Design review of a minibinder against a DUF4365 domain-containing protein

This site on a DUF4365 domain-containing protein from Micrococcales posed a mixed chemical problem. A binder had to cover aliphatic and aromatic side chains, satisfy the backbone of an exposed strand, and accommodate charged residues close by. All structures and effects on binding described here were computed with a model, and none was measured.

Target sequence: MAIDGTVDFARMPVRVQIKCTSKFSVRGSKFTLPLEPGWTKKWTASDTPVFVVVVKVPSDIPGWLDYDVAFTRHNAVAFGRRFDVTTDTTSMMFTSSDRLTGESIYEWRDLAYDIADGVVT

Starting binder, 80 residues: MSAAQRAFAEDLLAFSVFFFELSQGRRRDEDDDEEVRFSFTATDPRGRTVRLASVRTPLNEKPPGPEMVAAVREELRDLS

The predicted pose of the binder on its target:
Amino acid sequence: MAIDGTVDFARMPVRVQIKCTSKFSVRGSKFTLPLEPGWTKKWTASDTPVFVVVVKVPSDIPGWLDYDVAFTRHNAVAFGRRFDVTTDTTSMMFTSSDRLTGESIYEWRDLAYDIADGVVT
Amino acid sequence: MSAAQRAFAEDLLAFSVFFFELSQGRRRDEDDDEEVRFSFTATDPRGRTVRLASVRTPLNEKPPGPEMVAAVREELRDLS
């Protein structure tokens, strides 16, 4: 199963679902996360925006982390974007613009507030 | 390693990476100090719900990443 989480902003919460995968399909600069029906049913029923984070990792657990004297390297990449019931039925597509960064949390708050204000559906 | 143990290890890694990535890059605006609460749980190999995080931080500050990452790394090493 995945991690269930919430991020509570001052005006409203959002749900965050974090998936780890070493299995993914690549088409050019895109990759696709297949979705299970139980996930999409739950996410479609959510009263607040759902953000899906996918963390791509090597298939071998020893390859996940490299320990160094000064730091630890994650051999992993994270992407995140909002689940959209109109397009994300059996899979979600992620591109480089969906790369998770320090800006992502601000973007998620702004999007959530725009939805709450009726500016975006 | 059991399927349940592997699933939990994947959750721990994904959680660690999530907070690490959020701590990267430039914070947008020092004046944007809205309080944000992060609440995350997982299911351990025995089927019990485990709280991974319940933290509050101003939006213009980095989430508490290093301590959480260190704990996850130790747990992952014990599983491998």
């Amino acid at each position: 199963m995945a991690i269930d989480g919430t991020v509570d902003f001052a005006r409203m919460p959002v749900r965050v679902q974090i998936k780890c995968t070493s299995k993914f399909s690549v088409r050019g600069s895109k990759f696709t996360l297949p979705l299970e029906p139980g996930w999409t049913k739950k996410w479609t029923a959510s009263d607040t925006p759902v953000f899906v984070v996918v963390v791509k990792v090597p298939s071998d657990i020893p390859g996940w982390l490299d320990y160094d004297v000064a730091f630890t390297r994650h051999n992993a990449v994270a992407f995140g974007r909002r689940f959209d019931v109109t397009t994300d039925t059996t899979s979600m597509m992620f591109t480089s613009s969906d790369r998770l960064t320090g800006e992502s949390i601000y973007e998620w708050r702004d999007l959530a507030y725009d939805i709450a204000d009726g500016v975006v559906t | 390693m059991s399927a349940a143990q592997r699933a939990f290890a994947e959750d721990l890694l994904a959680f660690s990476v999530f907070f690490f990535e959020l701590s990267q890059g430039r914070r947008r605006d020092e004046d944007d100090d809205e309080e944000v609460r992060f609440s995350f749980t997982a299911t351990d190999p025995r089927g019990r719900t485990v709280r991974l995080a319940s933290v509050r931080t101003p939006l213009n500050e980095k989430p508490p990443g290093p301590e959480m990452v260190a704990a996850v790394r130790e747990e992952l090493r014990d599983l491998s």

The binder's first helix lay across the target's hydrophobic surface, from Trp64 to Leu100, with the second helix alongside. Its first strand paired with target residues Asp4 to Asp8, and the charged loop leading into that strand faced the target helix bearing Tyr106 and Arg109. A script chose the mutations, making each variant from the best binder so far, the incumbent.

D29R, in the charged loop, left predicted affinity about the same. The aspartate had only grazed target Tyr106, whereas arginine lay against the ring and formed a salt bridge with target Glu103. It also came near target Arg109, so repulsion may have offset the gain. The starting design remained the incumbent.

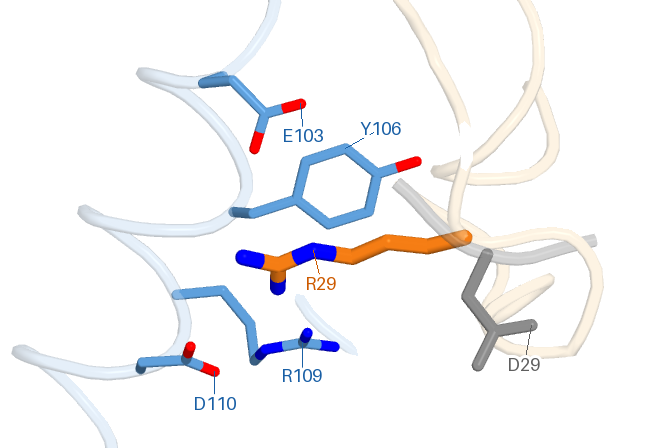
D29R near target Glu103, Tyr106 and Arg109, with the old side chain in gray, the new one in orange and target residues in blue. Here and below, any dashes link polar atoms that lie close in one sampled model; the discussion ignores those that don't recur across predictions.

A9V/L22F/R26K, in the first helix and the loop, scored about level with the incumbent. Binder Val9 met target Trp64 as alanine had, and binder Lys26 only brushed target Tyr106. Phenylalanine at position 22 exchanged target Leu100 for Val7, Ser104, Ile105 and Trp108, while nearby backbone hydrogen bonds to target Gly102 disappeared. The gains and losses may have balanced.

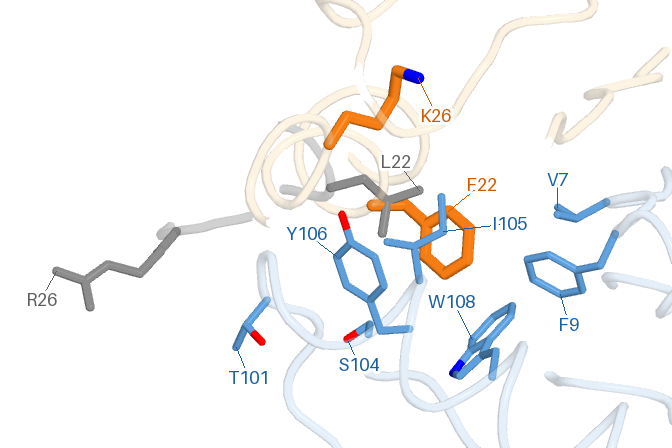
L22F and R26K with target Val7, Ser104, Ile105, Tyr106 and Trp108.

Q24E/R37S/V69R, spread over both helices and the first strand, was expected to help and became the incumbent. Position 24 gave up its backbone hydrogen bond to target Gly102, and position 69 its contact with target His74. Binder Ser37 kept the backbone pairing with target Asp8 without the former salt bridge. Meanwhile, binder Leu13 reached target His74, and binder Leu22 reached target Ile105 and Trp108. Better seating of these leucines could explain the gain, but no single mutation could be credited.

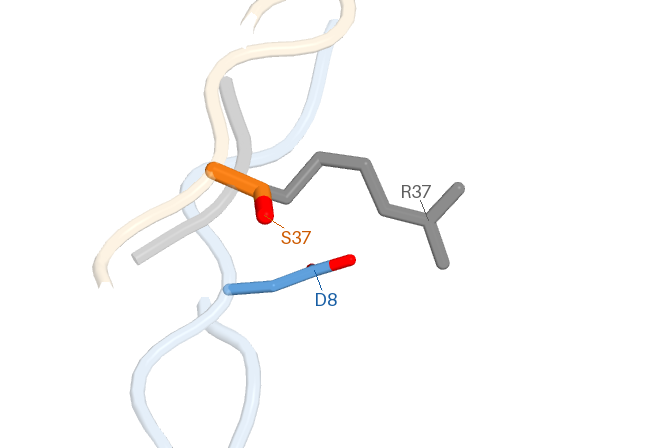
R37S beside target Asp8.

With E21M/V36L/T41L, predicted affinity was far lower. Methionine in the first helix touched target Leu100 just as glutamate had. In the strand, binder Leu41 gained a backbone hydrogen bond to target Asp4, but leucine at position 36 loosened valine's hold on target Phe9 and Ile105. Valine and threonine are beta-branched and favor strands, so replacing both may have been costly.

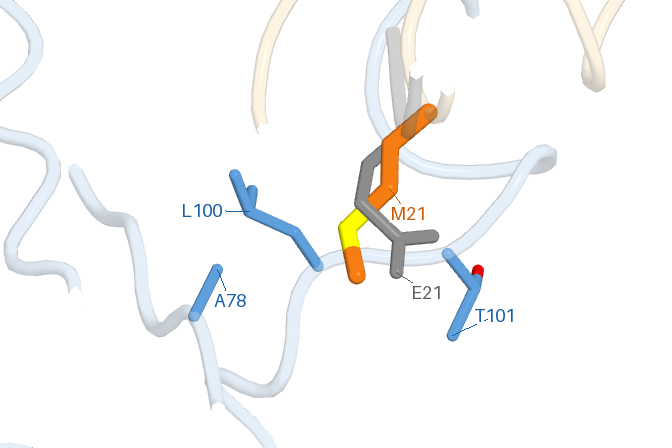
E21M with target Ala78, Leu100 and Thr101.

E10I/S39L/F40Y scored far below the incumbent. The direct contacts explained little: binder Ile10, in the first helix, still met target Cys20 and Trp64, and binder Leu39 still paired with target Thr6. Tyrosine at strand position 40 kept most of phenylalanine's neighbors, including target Ile3, Val16 and Ile18. Burying a hydroxyl there could carry a desolvation cost, though that mutation was not tested alone.

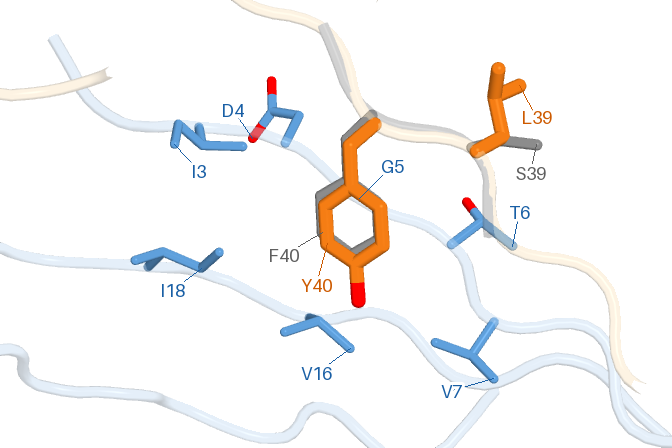
F40Y and S39L with target Ile3, Thr6, Val7, Val16 and Ile18.

L22K, near the end of the first helix, was expected to give a much weaker binder. Leucine had nestled among target Leu100, Ser104, Ile105 and Trp108, while lysine merely skimmed target Thr101 and Gly102. Since a variant with phenylalanine here had been tolerated, the patch appeared to need a hydrophobic side chain more than one exact shape.

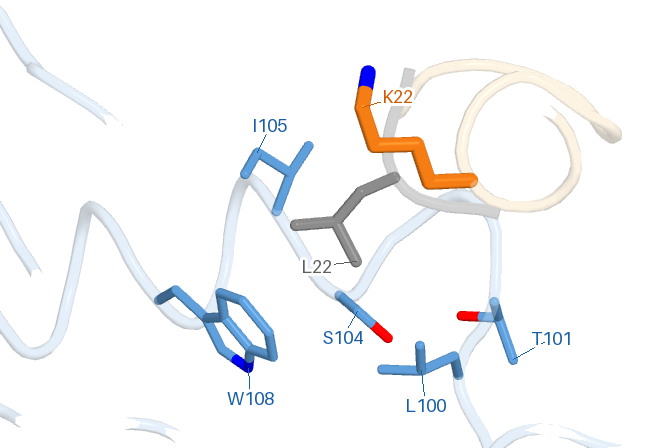
L22K with target Leu100, Ser104, Ile105 and Trp108.

F38R/S39N/R77Y was expected to hurt. In the strand, binder Phe38 had covered target Val7 and Ile105, a nonpolar surface that arginine largely vacated. Binder Asn39 added hydrogen bonds to target Thr6 and Asp8, while tyrosine in the second helix lost most of arginine's contact with target Tyr67. The added polar bonds apparently could not repay the lost packing.

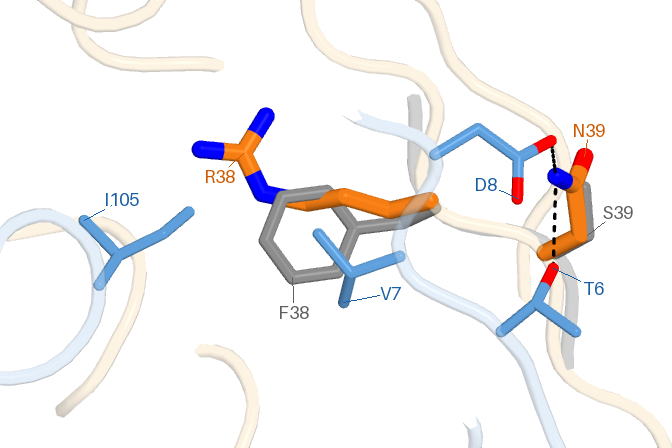
S39N and F38R with target Thr6, Val7, Asp8 and Ile105.

E21F, in the first helix, made no appreciable difference to predicted affinity and was not kept. The ring retained glutamate's contact with target Leu100 and added Thr101, while contacts with target His74 were lost elsewhere along the helix. Position 21 thus seemed not to need its charge, which cast more suspicion on the strand mutations in E21M/V36L/T41L.

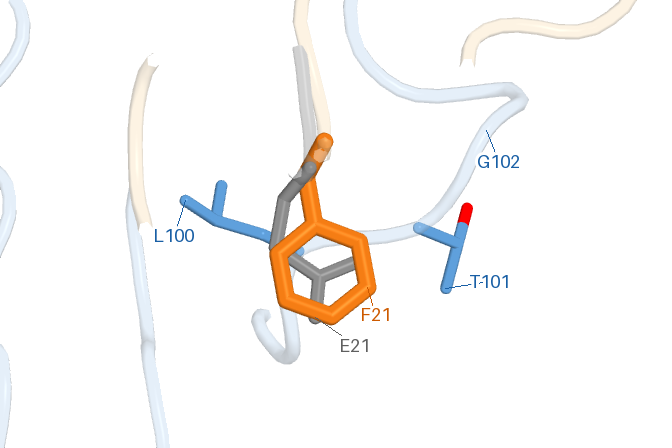
E21F with target Leu100, Thr101 and Gly102.

S16G/D32N/E35I lowered predicted affinity sharply. Glycine removed the first helix's hydrogen bond to target His74, and asparagine removed a salt bridge from the loop to target Arg109. Binder Ile35, at the start of the strand, gained contacts with target Phe9, Ile105 and Tyr106. The polar losses, perhaps with glycine's tendency to destabilize helices, seemed to outweigh that packing.

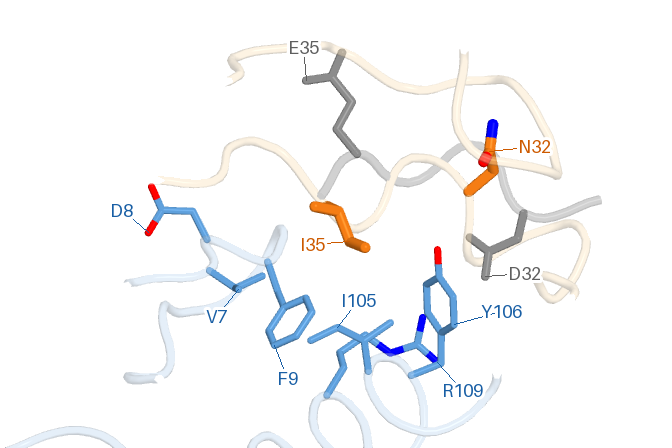
E35I and D32N with target Phe9, Ile105, Tyr106 and Arg109.

The A9D/D32S/E34S variant was expected to be a far weaker binder. In the loop, binder Asp32 and Glu34 had both paired with target Arg109, and Glu34 had also hydrogen-bonded to target Tyr113 and the backbone of target Ala10. The short, neutral serines kept none of these bonds. Binder Asp9 still touched target Trp64, but placing a charge against that ring may have added to the cost.

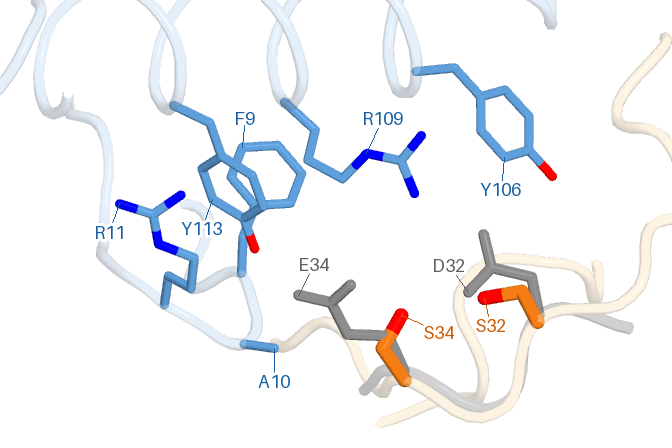
E34S and D32S with target Ala10, Arg109 and Tyr113.

D11F, in the first helix, scored far below the incumbent. Both side chains contacted target Met1 and Ile3, so the local contacts gave no clear reason. Elsewhere, binder Leu52 lost target Ile3 and binder Ser16 lost its hydrogen bond to target His74. The bulky ring may have disturbed the surrounding fit.

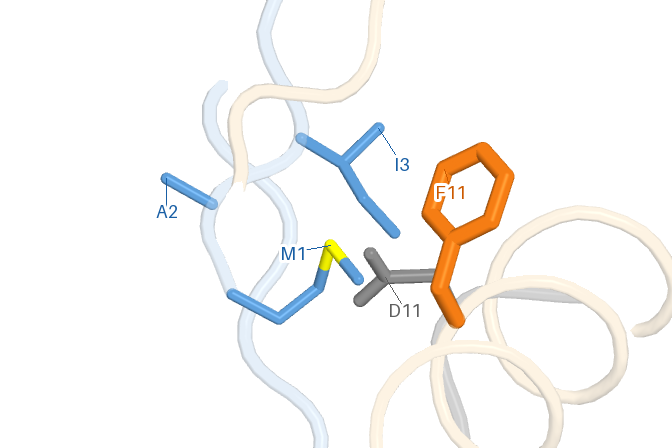
D11F with target Met1, Ala2 and Ile3.

Predicted affinity was lower for F40M, in the first strand. Phenylalanine had spanned target Ile3, Gly5, Thr6, Val7, Val16 and Ile18, and methionine no longer reached Thr6, Val7 or Ile18. With no contacts changing elsewhere, the likely cause was that a slender, flexible chain filled this pocket less fully than a flat ring.

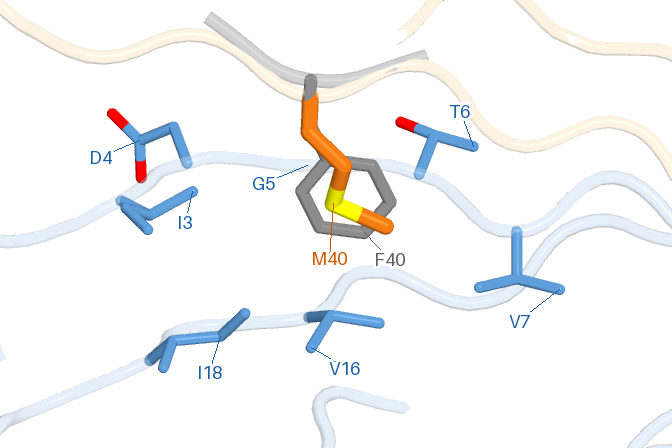
F40M with target Ile3, Gly5, Thr6, Val7, Val16 and Ile18.

V17A/L59R/L76Y was expected to hurt considerably. Alanine in the first helix largely gave up valine's contacts with target Val55 and His74. Arginine, in the loop before the second helix, left target Ile105 and Tyr106, and tyrosine within that helix left target Trp64 and Leu65. Hydrophobic contact was lost in separate regions at once, so the blame could not be apportioned.

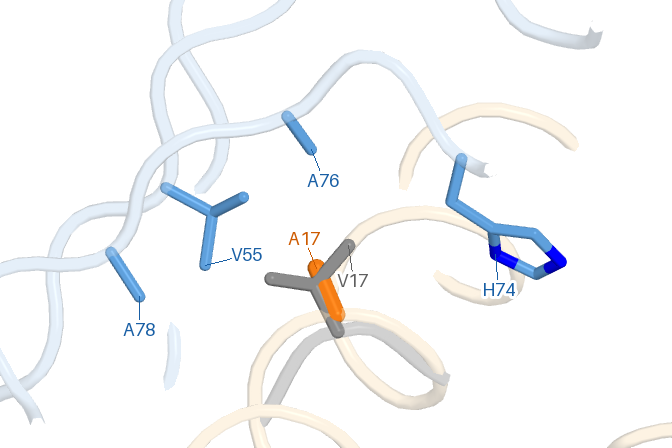
V17A with target Val55, His74, Ala76 and Ala78.

E34F, in the charged loop, gave a much lower predicted affinity. The ring found target Phe9, Ile105, Tyr106 and Arg109, but could not reproduce glutamate's salt bridge to Arg109 or its hydrogen bonds to target Ala10 and Tyr113. Binder Leu22 also lost target Leu100 and Trp108. This single mutation suggested that a well-placed carboxylate was worth more here than added nonpolar surface.

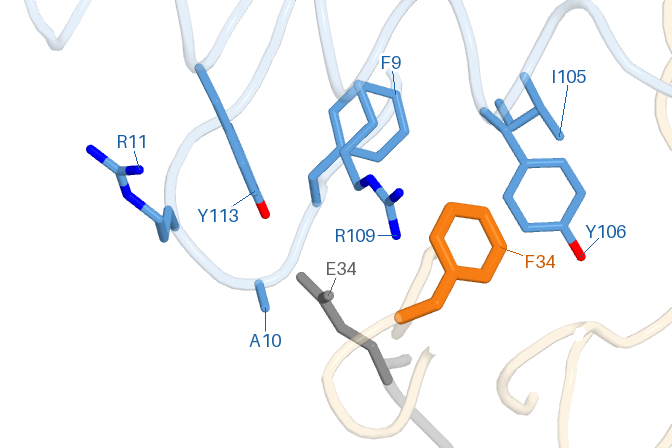
E34F with target Phe9, Ala10, Ile105, Tyr106, Arg109 and Tyr113.

R26N, earlier in the same loop, scored below the incumbent. Arginine had rested on target Ile105, which the shorter asparagine scarcely reached. The neighboring binder Arg27 lost its hydrogen bonds to target Gly102 and Tyr106 and its contact with target Glu103. A long side chain at position 26 may have helped hold this stretch in place.

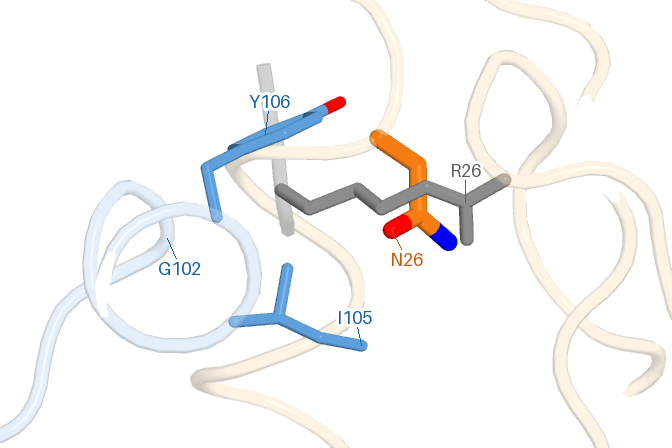
R26N with target Gly102, Ile105 and Tyr106.

S16Q/D32Q/L76V was expected to produce a weaker binder. Binder Gln16 preserved the hydrogen bond to target His74, but binder Gln32 lost the salt bridge to target Arg109. In the second helix, valine fell short of leucine's packing against target Trp64 and Leu65. Either the missing charge or the shorter reach could have been responsible.

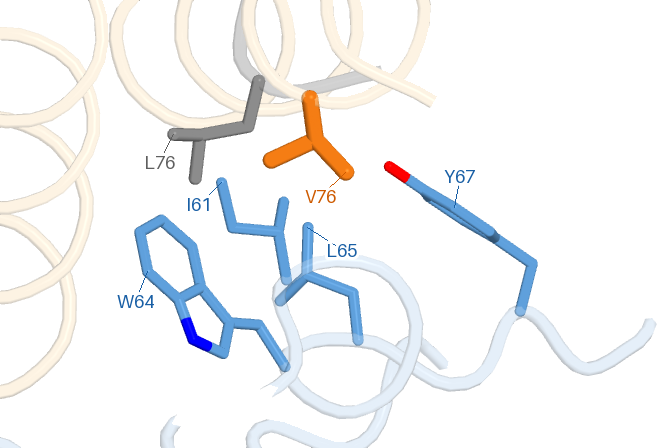
L76V with target Ile61, Trp64, Leu65 and Tyr67.

For A14K/E34V/R77M, predicted affinity fell steeply. Binder Ala14, in the first helix, had fitted against target Cys20 and Val55. Lysine left Val55 and extended toward target Ile18, Lys19 and the backbone of Met1. Binder Val34 lost glutamate's polar bonds, and binder Met77 lost target Tyr67. Given the E34F result, removing the carboxylate probably contributed, and the cost of lysine itself remained uncertain.

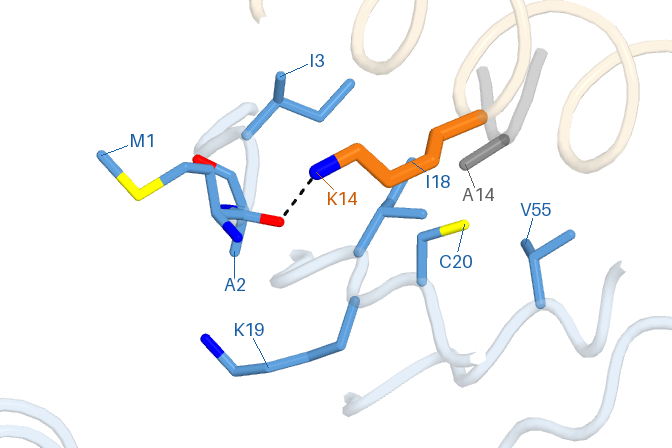
A14K with target Met1, Ile18, Lys19, Cys20 and Val55.

R28Y, in the charged loop, scored above the incumbent and replaced it. Neither side chain had more than a glancing contact with target Tyr106, so direct packing did not explain the gain. Binder Asp29 now settled against Tyr106, and binder Glu34 against target Arg109. Tyrosine may have shifted the loop, or removing a positive charge near Arg109 may have helped.

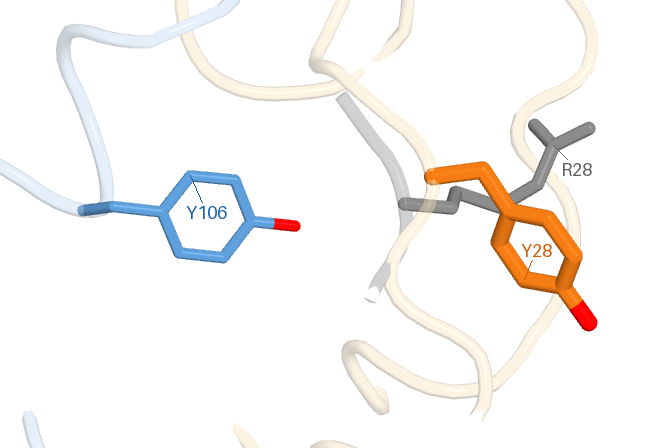
R28Y beside target Tyr106.

L13I/R26I/D29R was expected to bind far more weakly than the new incumbent. In the first helix, binder Ile13 kept target Val57 and Trp64 but traded His74 for Leu65. Binder Ile26 made only slight contact with target Ile105, and binder Arg29 again paired with target Glu103 close to Arg109. Binder Leu22 also lost target Leu100, Ser104 and Trp108. D29R had been neutral in the starting design, which pointed tentatively to the isoleucines, although the loop had since changed.

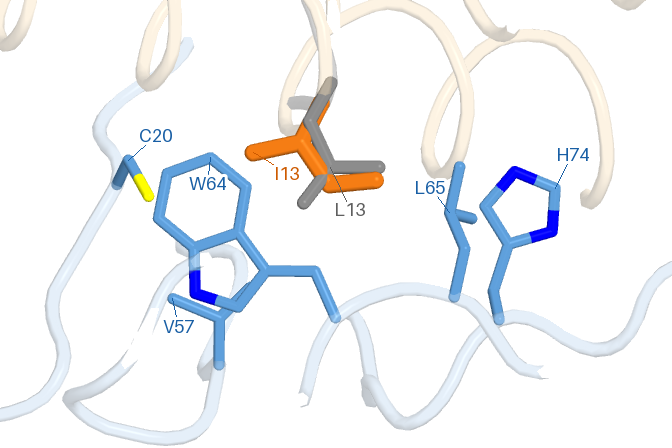
L13I with target Val57, Trp64, Leu65 and His74.

The best design overall carried Q24E/R28Y/R37S/V69R. It scored far above the starting design, and its interface was predicted with confidence.

Final binder: MSAAQRAFAEDLLAFSVFFFELSEGRRYDEDDDEEVSFSFTATDPRGRTVRLASVRTPLNEKPPGPEMRAAVREELRDLS

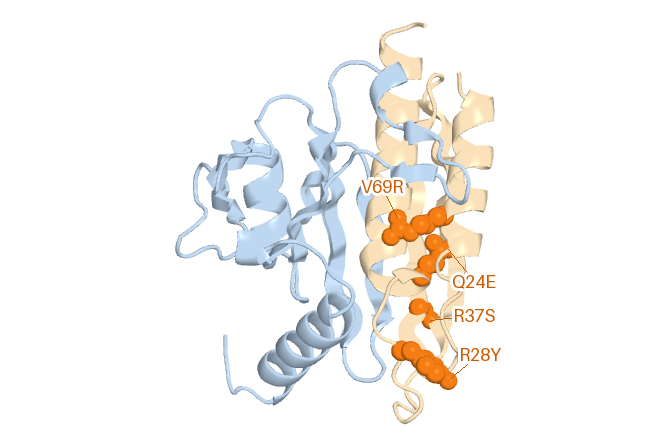
The final complex, with the target in pale blue, the binder in pale orange and side chains that differ from the start as orange spheres.

The predictions favored a binder that laid a largely hydrophobic helix face across this target. Binder Leu13 met target Val57 and Trp64, binder Ala14 and Val17 met target Val55, and binder Phe18, which was never varied, met target Val16, Ile18, Val53 and Trp108. Position 22 called for a sizable nonpolar side chain against target Ile105 and Trp108. Along the paired strand, the model preferred phenylalanine at position 40. Combined mutations gave more tentative support to binder Val36 and Phe38, and to Leu59 and Leu76 farther along the chain.

At the polar positions, the predictions favored glutamate at 34 facing target Arg109 and Tyr113, aspartate at 11, a long side chain such as arginine at 26, and probably aspartate at 32. They argued against putting charges on the hydrophobic patches, trimming the side chains that filled them, or replacing binder Asp11 or Glu34 with an aromatic ring. The predicted gains came from peripheral changes, including tyrosine at 28, that left these anchors in place.